The target is a bacterial plasmid stabilization protein.

Target sequence: MNSAKFDPEAQAEFLSAVMYYEKCQEGLGRRFRLLVESAVQKIVESPFIYRTLKAPFRRYLLPKFPYSIIYSIEPDHIRIIAVAHNKRKPGYWSNRFQNLQKSSDK

Starting antibody Fv, numbered sequentially along each chain: VH: QVQLQQSGAELAKPGASVNLSCKASGYTFTKYVMHWVKQRPGQGLEWIGYIDLSLDIISYNQQFKDKATLTADKSSSTAYMQLSRLTYEDSSVYYCARPLSDEIKEMFAMGVWGTGTTVTVSS VL: DVLMTQIPLSLPVSLGDQASISCRSSQNLSQFEWFIFREWYLQKPGQSPKLLIYKVSNRASGVPDRFSGSGSGTDFTLKISRVEAEDLGVYYCFQGDVLSATFGSGTKLEIK

Folding the sequences together gives this model.
């Protein structure tokens, strides 16, 4: 409940998006980073209120940027599966859940 | 073998410009960022900036934004740094450096360094 | 602008001593530890810098296990469990994010 963990691919997506927006406009990458951080805090505080996709996936739609945070609720943390541009193929991140599911099966 | 071969020493007058080169070999040049680092005689390291050839992004330390210009020639696998409006404080050794990997999460893990180019600014 | 302080500036040791070098930033850079790059470099006289530790605690290939890195938040530390002659030189911390980065001022590790 009190923490979020980013999948490695989600970390890379986030870092790349920060660099991209800063290239577009000085300071915009920093604003994007702050918005994602705020969104993750909101998800951790109220993980069940945001849109359910196909189970176990949920989506938080980021304000002001064409990005969504794809996450799942694990027994002891929130798993951030993707920092996904809204124009990418829906569900492109779905195989990531399977790769980490065995670590949660203890 | 991964190598970064830097150009030879430069002697320049105040107010001039110099163009330093860093030729890469032994890897796919366009997959990795290239960093530039300054070191004045007897002093510490200063990060100048990087050029990311895969994303076409250049980032500068604010202190060097009006001093250094980073470019690259992909066909010759060579990174360049132009230093403009030279002053005596620009007399330094300048290094190019590449990360250990092409992964963005390790882009500042500068594991491969050139041998440095000495720039001397004198009248 | 984030200020970074590296301490100590000079660290005299005897061979075999333990050594510890620290860097501190004036502000937390991110709530996500993986967003912030934190590295350690060694520069021996007349040589280019050499990467020792990246991403806080990962040893670069060929770096002896007597070197270790740790830290979180505003502070990170390099430790050398038993200083050897080949370890002498100037150590630099490095910190930043994909938008900007900086080196610490350096710590000269030298024989007492």

Every structure and effect described here is computed, and none comes from a binding measurement.

The first mutant, heavy-chain Tyr50Asp/Asp52Gln/Ile104Thr, is predicted to bind about as well as the starting design. Asp50 gives up the tyrosine's contact with target Met19, and Gln52 only grazes that residue, as the aspartate does. The smaller Thr104 keeps target Leu15 and Met19 but no longer reaches Ala12 or Ser16. The contacts do not explain why these losses are tolerated. The starting design remains the template, the best design so far, on which each new mutant is built.

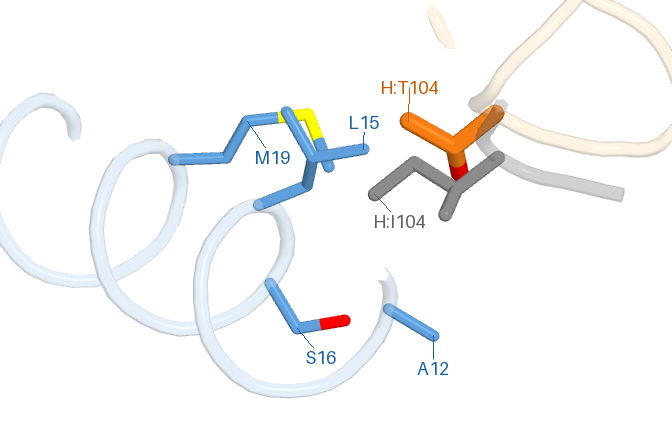
Heavy-chain Ile104Thr, with the old side chain in gray, the new one in orange, and target Ala12, Leu15, Ser16 and Met19 in blue. In every panel, a dashed line is a polar contact in that particular model; the text counts only contacts that most of the models share.

Heavy-chain Asp52Tyr/Leu55Tyr/Lys105Asn is predicted to improve binding. Tyr52 turns a glancing contact with target Met19 into steady packing, while Tyr55 keeps the leucine's Met19 contact and adds Ser16. Nearby, heavy-chain Asp56 gains a salt bridge to target Lys23, although heavy-chain Tyr50 leaves Met19. Asn105 loses the lysine's hydrogen bond to target Gln11. Aromatic rings often pair well with methionine, which may explain the gain, but no single change can be credited. All three enter the template.

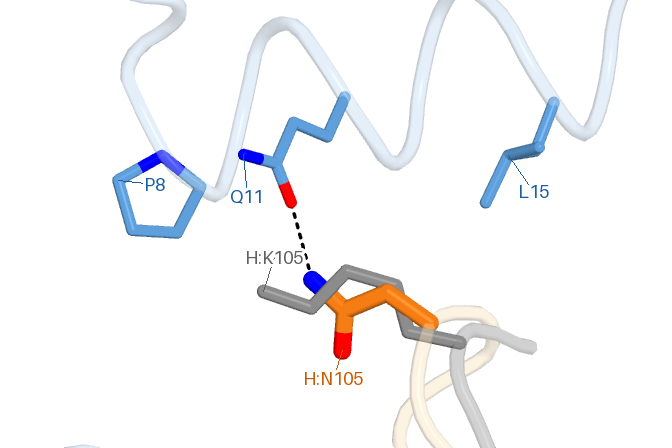
Heavy-chain Lys105Asn beside target Pro8, Gln11 and Leu15.

With heavy-chain Asn105Leu alone, the antibody is predicted to bind more tightly. The asparagine only brushes target Pro8, Gln11 and Leu15, whereas leucine rests against them, and light-chain Phe37 also comes to meet target Leu15. Since asparagine and leucine are similar in size, the benefit probably comes from a nonpolar surface that settles better on this stretch of helix. Leu105 is carried forward.

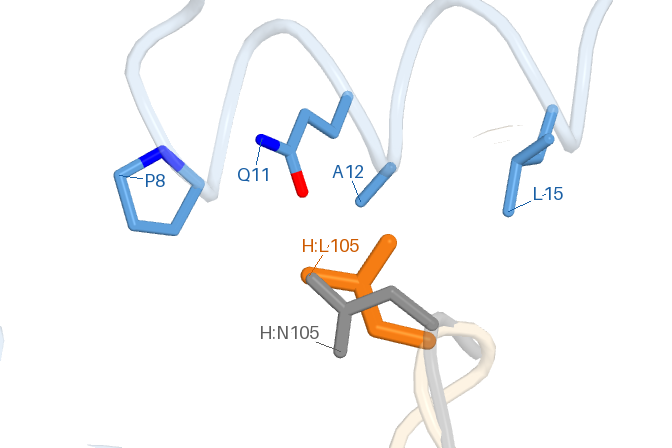
Heavy-chain Asn105Leu with target Pro8, Gln11, Ala12 and Leu15.

For heavy-chain Ile104Phe with light-chain Phe35Thr/Leu99Arg, the predicted effect is negative. Phe104 covers the same target residues as isoleucine despite its bulk. In the light chain, Thr35 loses the ring's contact with target Arg33, and Arg99 gives up target Val18 without forming a salt bridge to Glu22. Reduced packing may be responsible, though the three changes cannot be separated. The template stays as it is.

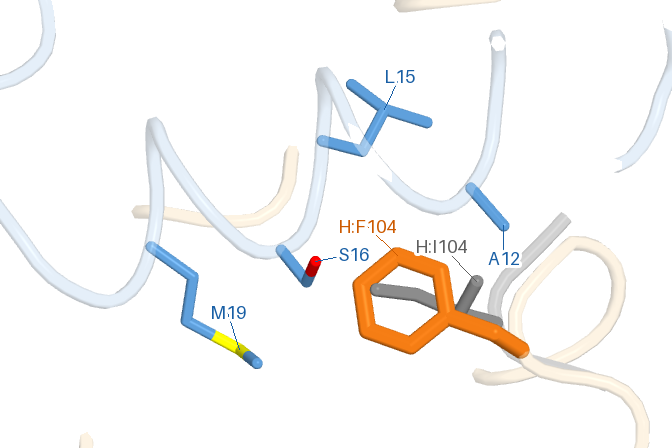
Heavy-chain Ile104Phe against target Ala12, Leu15, Ser16 and Met19.

Light-chain Leu29Phe leaves predicted binding essentially unchanged. Leu29 hydrogen-bonds to target Arg33 through its backbone, while Phe29 here only skims that residue. Neither side chain packs firmly on the target, which may be why the swap matters little. The change is not kept.

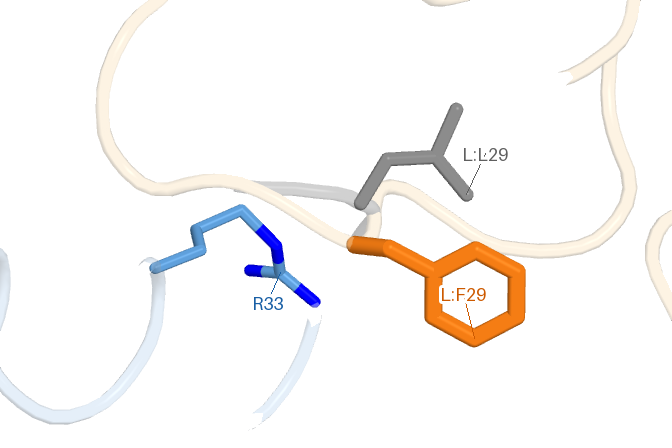
Light-chain Leu29Phe near target Arg33.

Heavy-chain Tyr52Arg with light-chain Leu29Phe/Val98Leu underperforms in silico by a wide margin. Phe29 retains the backbone bond to target Arg33, and Leu98 meets target Leu15, Val18 and Met19 just as valine does. The losses lie in heavy-chain CDR2: Arg52 hardly reaches target Met19, Tyr55 trades its packing on Ser16 and Met19 for a backbone bond to target Lys23, and Asp56 loses its salt bridge. A charged side chain may unsettle the aromatic cluster around the methionine. The mutant is discarded.

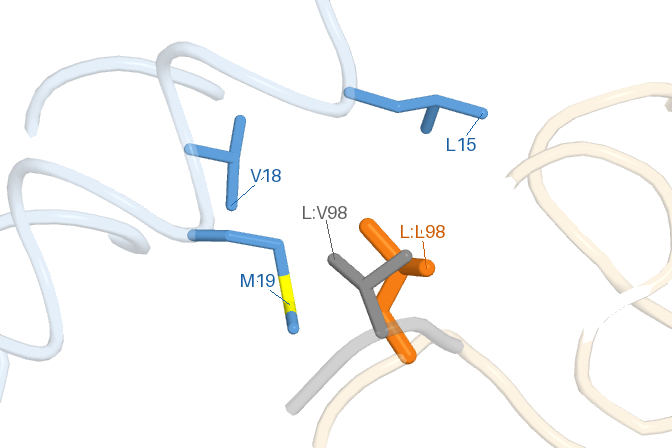
Light-chain Val98Leu with target Leu15, Val18 and Met19.

Heavy-chain Ile57Phe/Glu106Tyr with light-chain Leu29Phe outperforms the template in silico. Phe57 keeps the isoleucine's contacts with target Met19 and Lys23 and extends to Glu22, plausibly lying along the nonpolar stems of these long side chains. Heavy-chain position 106 has no lasting target contact before or after, and light-chain Phe29 keeps the backbone bond to target Arg33. Phe57 offers the most visible explanation, but an indirect effect of removing the charge at 106 is also possible. This mutant becomes the template.

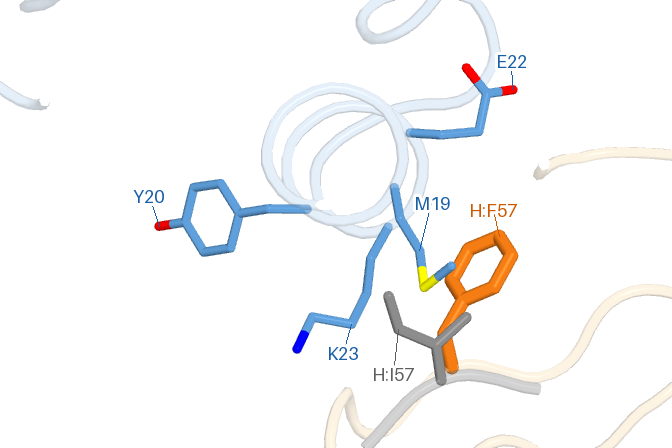
Heavy-chain Ile57Phe beside target Met19, Tyr20, Glu22 and Lys23.

The predicted effect of heavy-chain Leu105Tyr with light-chain Phe32Tyr/Phe35Tyr is neutral. Tyr105 matches the leucine's current contacts with target Pro8, Gln11 and Ala12. Tyr32 withdraws from target Phe6, Phe14 and Val40, perhaps because its hydroxyl suits that nonpolar patch poorly. Tyr35 gains a hydrogen bond to target Glu37, while light-chain Ser30 and Gln31 lose theirs. Gains and losses seem to cancel, and the template is retained.

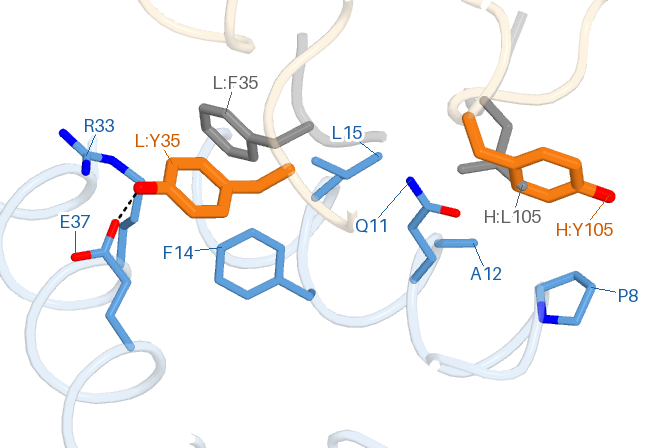
Light-chain Phe35Tyr and heavy-chain Leu105Tyr with target Pro8, Gln11, Ala12, Phe14, Leu15, Arg33 and Glu37.

Heavy-chain Leu105Lys, which restores the starting residue, is predicted to diminish binding. Where leucine sits against target Pro8, Gln11 and Ala12, lysine makes only faint contact with Pro8, Gln11 and Leu15. Together with the asparagine comparison, this suggests that steady packing here is what counts. The template keeps Leu105.

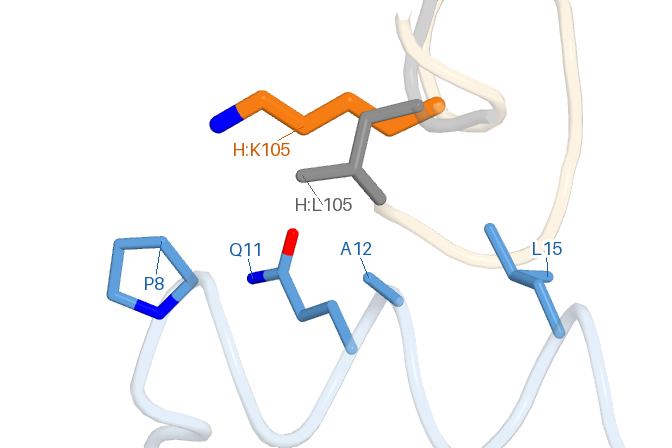
Heavy-chain Leu105Lys near target Pro8, Gln11, Ala12 and Leu15.

Heavy-chain Asp56Gly with light-chain Phe29Leu/Gln31Val performs on a par with the template in silico. Gly56 replaces the salt bridge to target Lys23 with a backbone hydrogen bond. Val31 still leans on target Glu37 but loses the glutamine's bond to its backbone, and Leu29 maintains the bond to target Arg33. The lost polar interactions therefore appear replaceable. None of the changes is adopted.

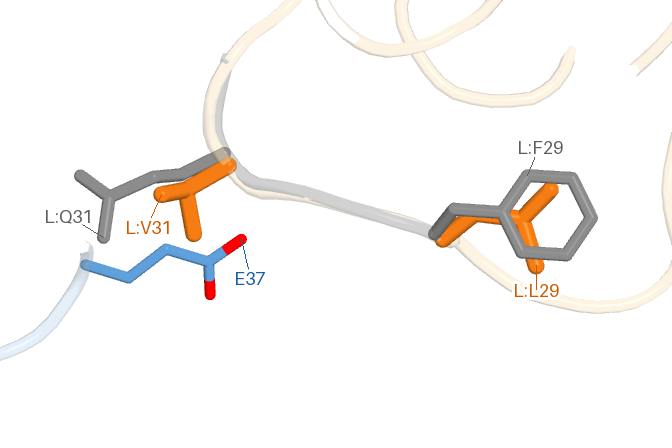
Light-chain Gln31Val and Phe29Leu with target Glu37.

Heavy-chain Tyr52Phe/Leu105Arg with light-chain Phe35Asp makes no clear difference to predicted binding. Phe52 still rests on target Met19, suggesting that the ring matters more than the hydroxyl, and Arg105 holds on to target Pro8 and Gln11. Asp35 loses target Leu15 and forms a salt bridge to Arg33, but it also lies near target Glu37, whose like charge may offset the attraction. The template is unchanged.

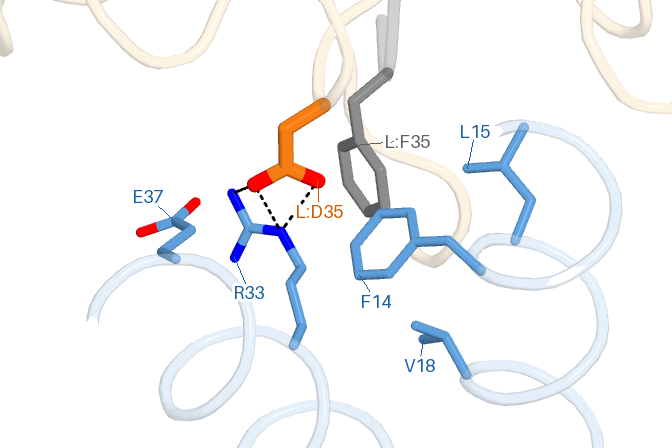
Light-chain Phe35Asp among target Phe14, Leu15, Val18, Arg33 and Glu37.

Heavy-chain Tyr55Asp/Leu105Phe with light-chain Phe32Tyr is predicted to bind far more weakly. The antibody shifts on the target. Asp55 loses the tyrosine's packing on target Ser16 and Met19, Phe105 moves from target Pro8, Gln11 and Ala12 to Phe6, and Tyr32 leaves the nonpolar patch for target Ser38 and Gln41. Because Tyr32 also occurs in a neutral mutant, the heavy-chain changes or the combination are the likelier cause. All are dropped.

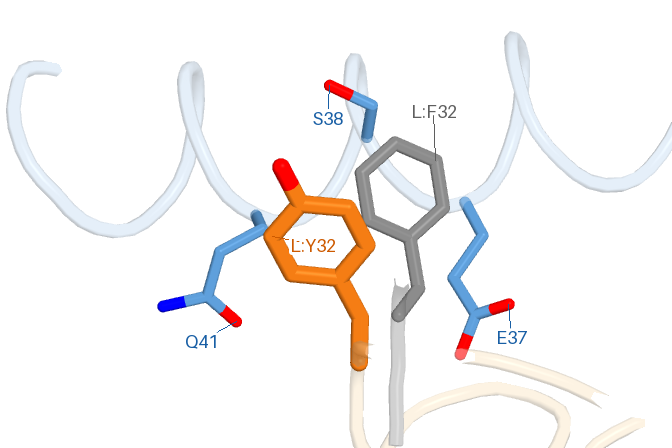
Light-chain Phe32Tyr with target Glu37, Ser38 and Gln41, the old binder overlaid on the new pose.

Combining heavy-chain Ile104Met with light-chain Phe32Leu/Val98Leu is predicted to impair binding. Met104 loses target Ala12, the smaller Leu32 falls short of target Val40, and Leu98 reaches nothing new. Heavy-chain Leu105 also slips from target Pro8 and Gln11 toward Leu15. Every replacement is hydrophobic, so shape seems to matter as well as polarity. The template stands.

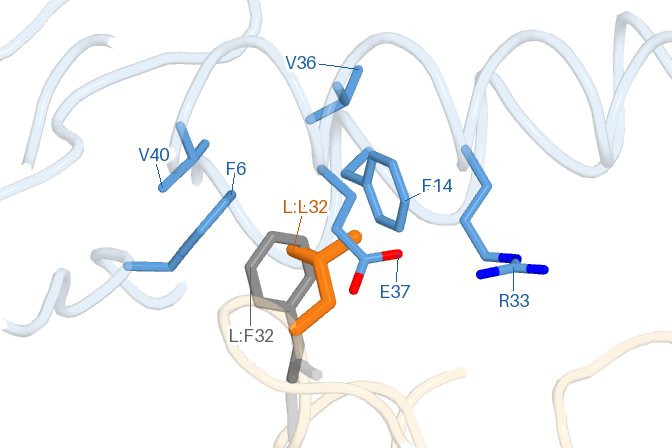
Light-chain Phe32Leu with target Phe6, Phe14, Arg33, Val36, Glu37 and Val40.

Light-chain Phe35Glu is predicted to bind about as tightly as the template. The phenylalanine's packing on target Phe14, Leu15 and Arg33 disappears, and glutamate finds no stable partner. Light-chain Asp97, however, gains a salt bridge to target Arg33, which may compensate. A residue can thus look well packed and still be dispensable. The template keeps Phe35.

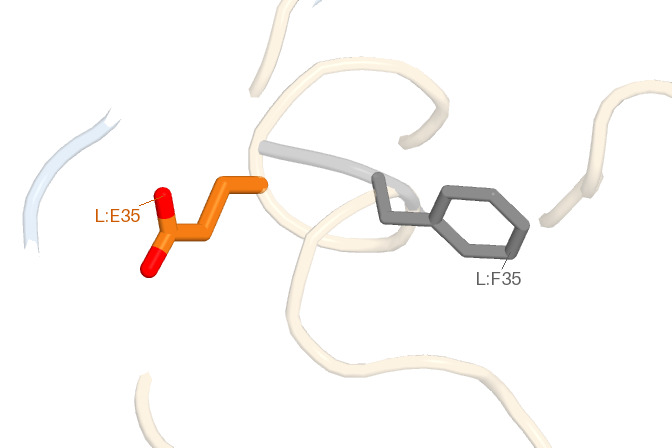
Light-chain Phe35Glu, with the old binder overlaid on the new pose and no target residue near enough to draw.

For heavy-chain Tyr52Leu/Phe57Glu with light-chain Ser30Tyr, the predicted effect is strongly negative. The binding pose moves, with Leu52 meeting target Leu15 instead of Met19 and heavy-chain Tyr55 losing target Ser16 and Met19. Glu57 forms a salt bridge to target Lys23, but heavy-chain Asp56 loses its own, and the ring's packing on target Glu22 and Lys23 is gone. Tyr30 forfeits the serine's hydrogen bond to target Glu37. Breaking up the aromatic cluster is again a plausible cause, and the mutant is set aside.

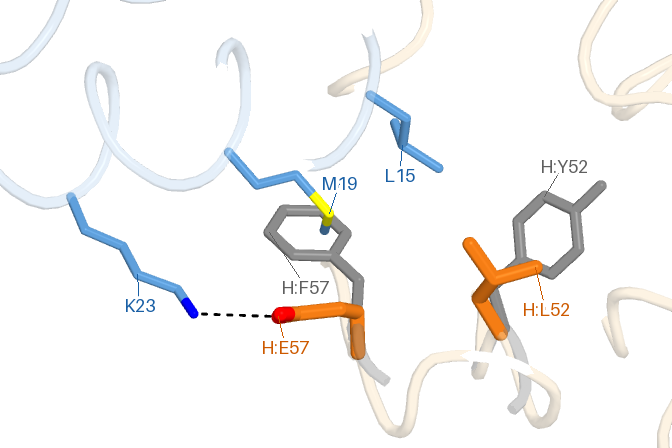
Heavy-chain Phe57Glu and Tyr52Leu with target Leu15, Met19 and Lys23, the old binder overlaid on the new pose.

The best design overall carries heavy-chain Asp52Tyr/Leu55Tyr/Ile57Phe/Lys105Leu/Glu106Tyr and light-chain Leu29Phe. It is predicted to bind far more tightly than the starting antibody, and its interface is modelled with confidence.

Final sequence: VH: QVQLQQSGAELAKPGASVNLSCKASGYTFTKYVMHWVKQRPGQGLEWIGYIYLSYDFISYNQQFKDKATLTADKSSSTAYMQLSRLTYEDSSVYYCARPLSDEILYMFAMGVWGTGTTVTVSS VL: DVLMTQIPLSLPVSLGDQASISCRSSQNFSQFEWFIFREWYLQKPGQSPKLLIYKVSNRASGVPDRFSGSGSGTDFTLKISRVEAEDLGVYYCFQGDVLSATFGSGTKLEIK

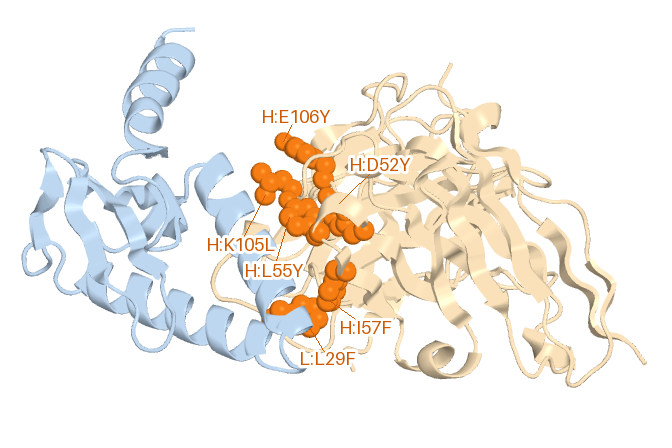
The whole final complex, with the target in pale blue, the antibody in pale orange and the side chains that differ from the start as orange spheres.

Against this target, the predictions favor close nonpolar packing along the helical face from Pro8 to Lys23. They favor aromatic rings at heavy-chain 52, 55 and 57 around target Met19, although this evidence comes from combined changes. The clearest single preference is at heavy-chain 105, for a side chain that rests on target Pro8 and Gln11: leucine outperforms asparagine and lysine, while tyrosine and arginine appear tolerated in combinations.

Heavy-chain Ile104 and light-chain Val98 and Leu99 cover the rest of that face and seem best left alone. The same goes for light-chain Phe32 and the untested Trp34, which lie over target Phe6 and Phe14. Light-chain 29 and 35 are more permissive. The things to avoid are charged replacements in the heavy-chain aromatic cluster, which feature in every large predicted loss, and trading packing for a salt bridge, which brings no predicted gain in these mutants.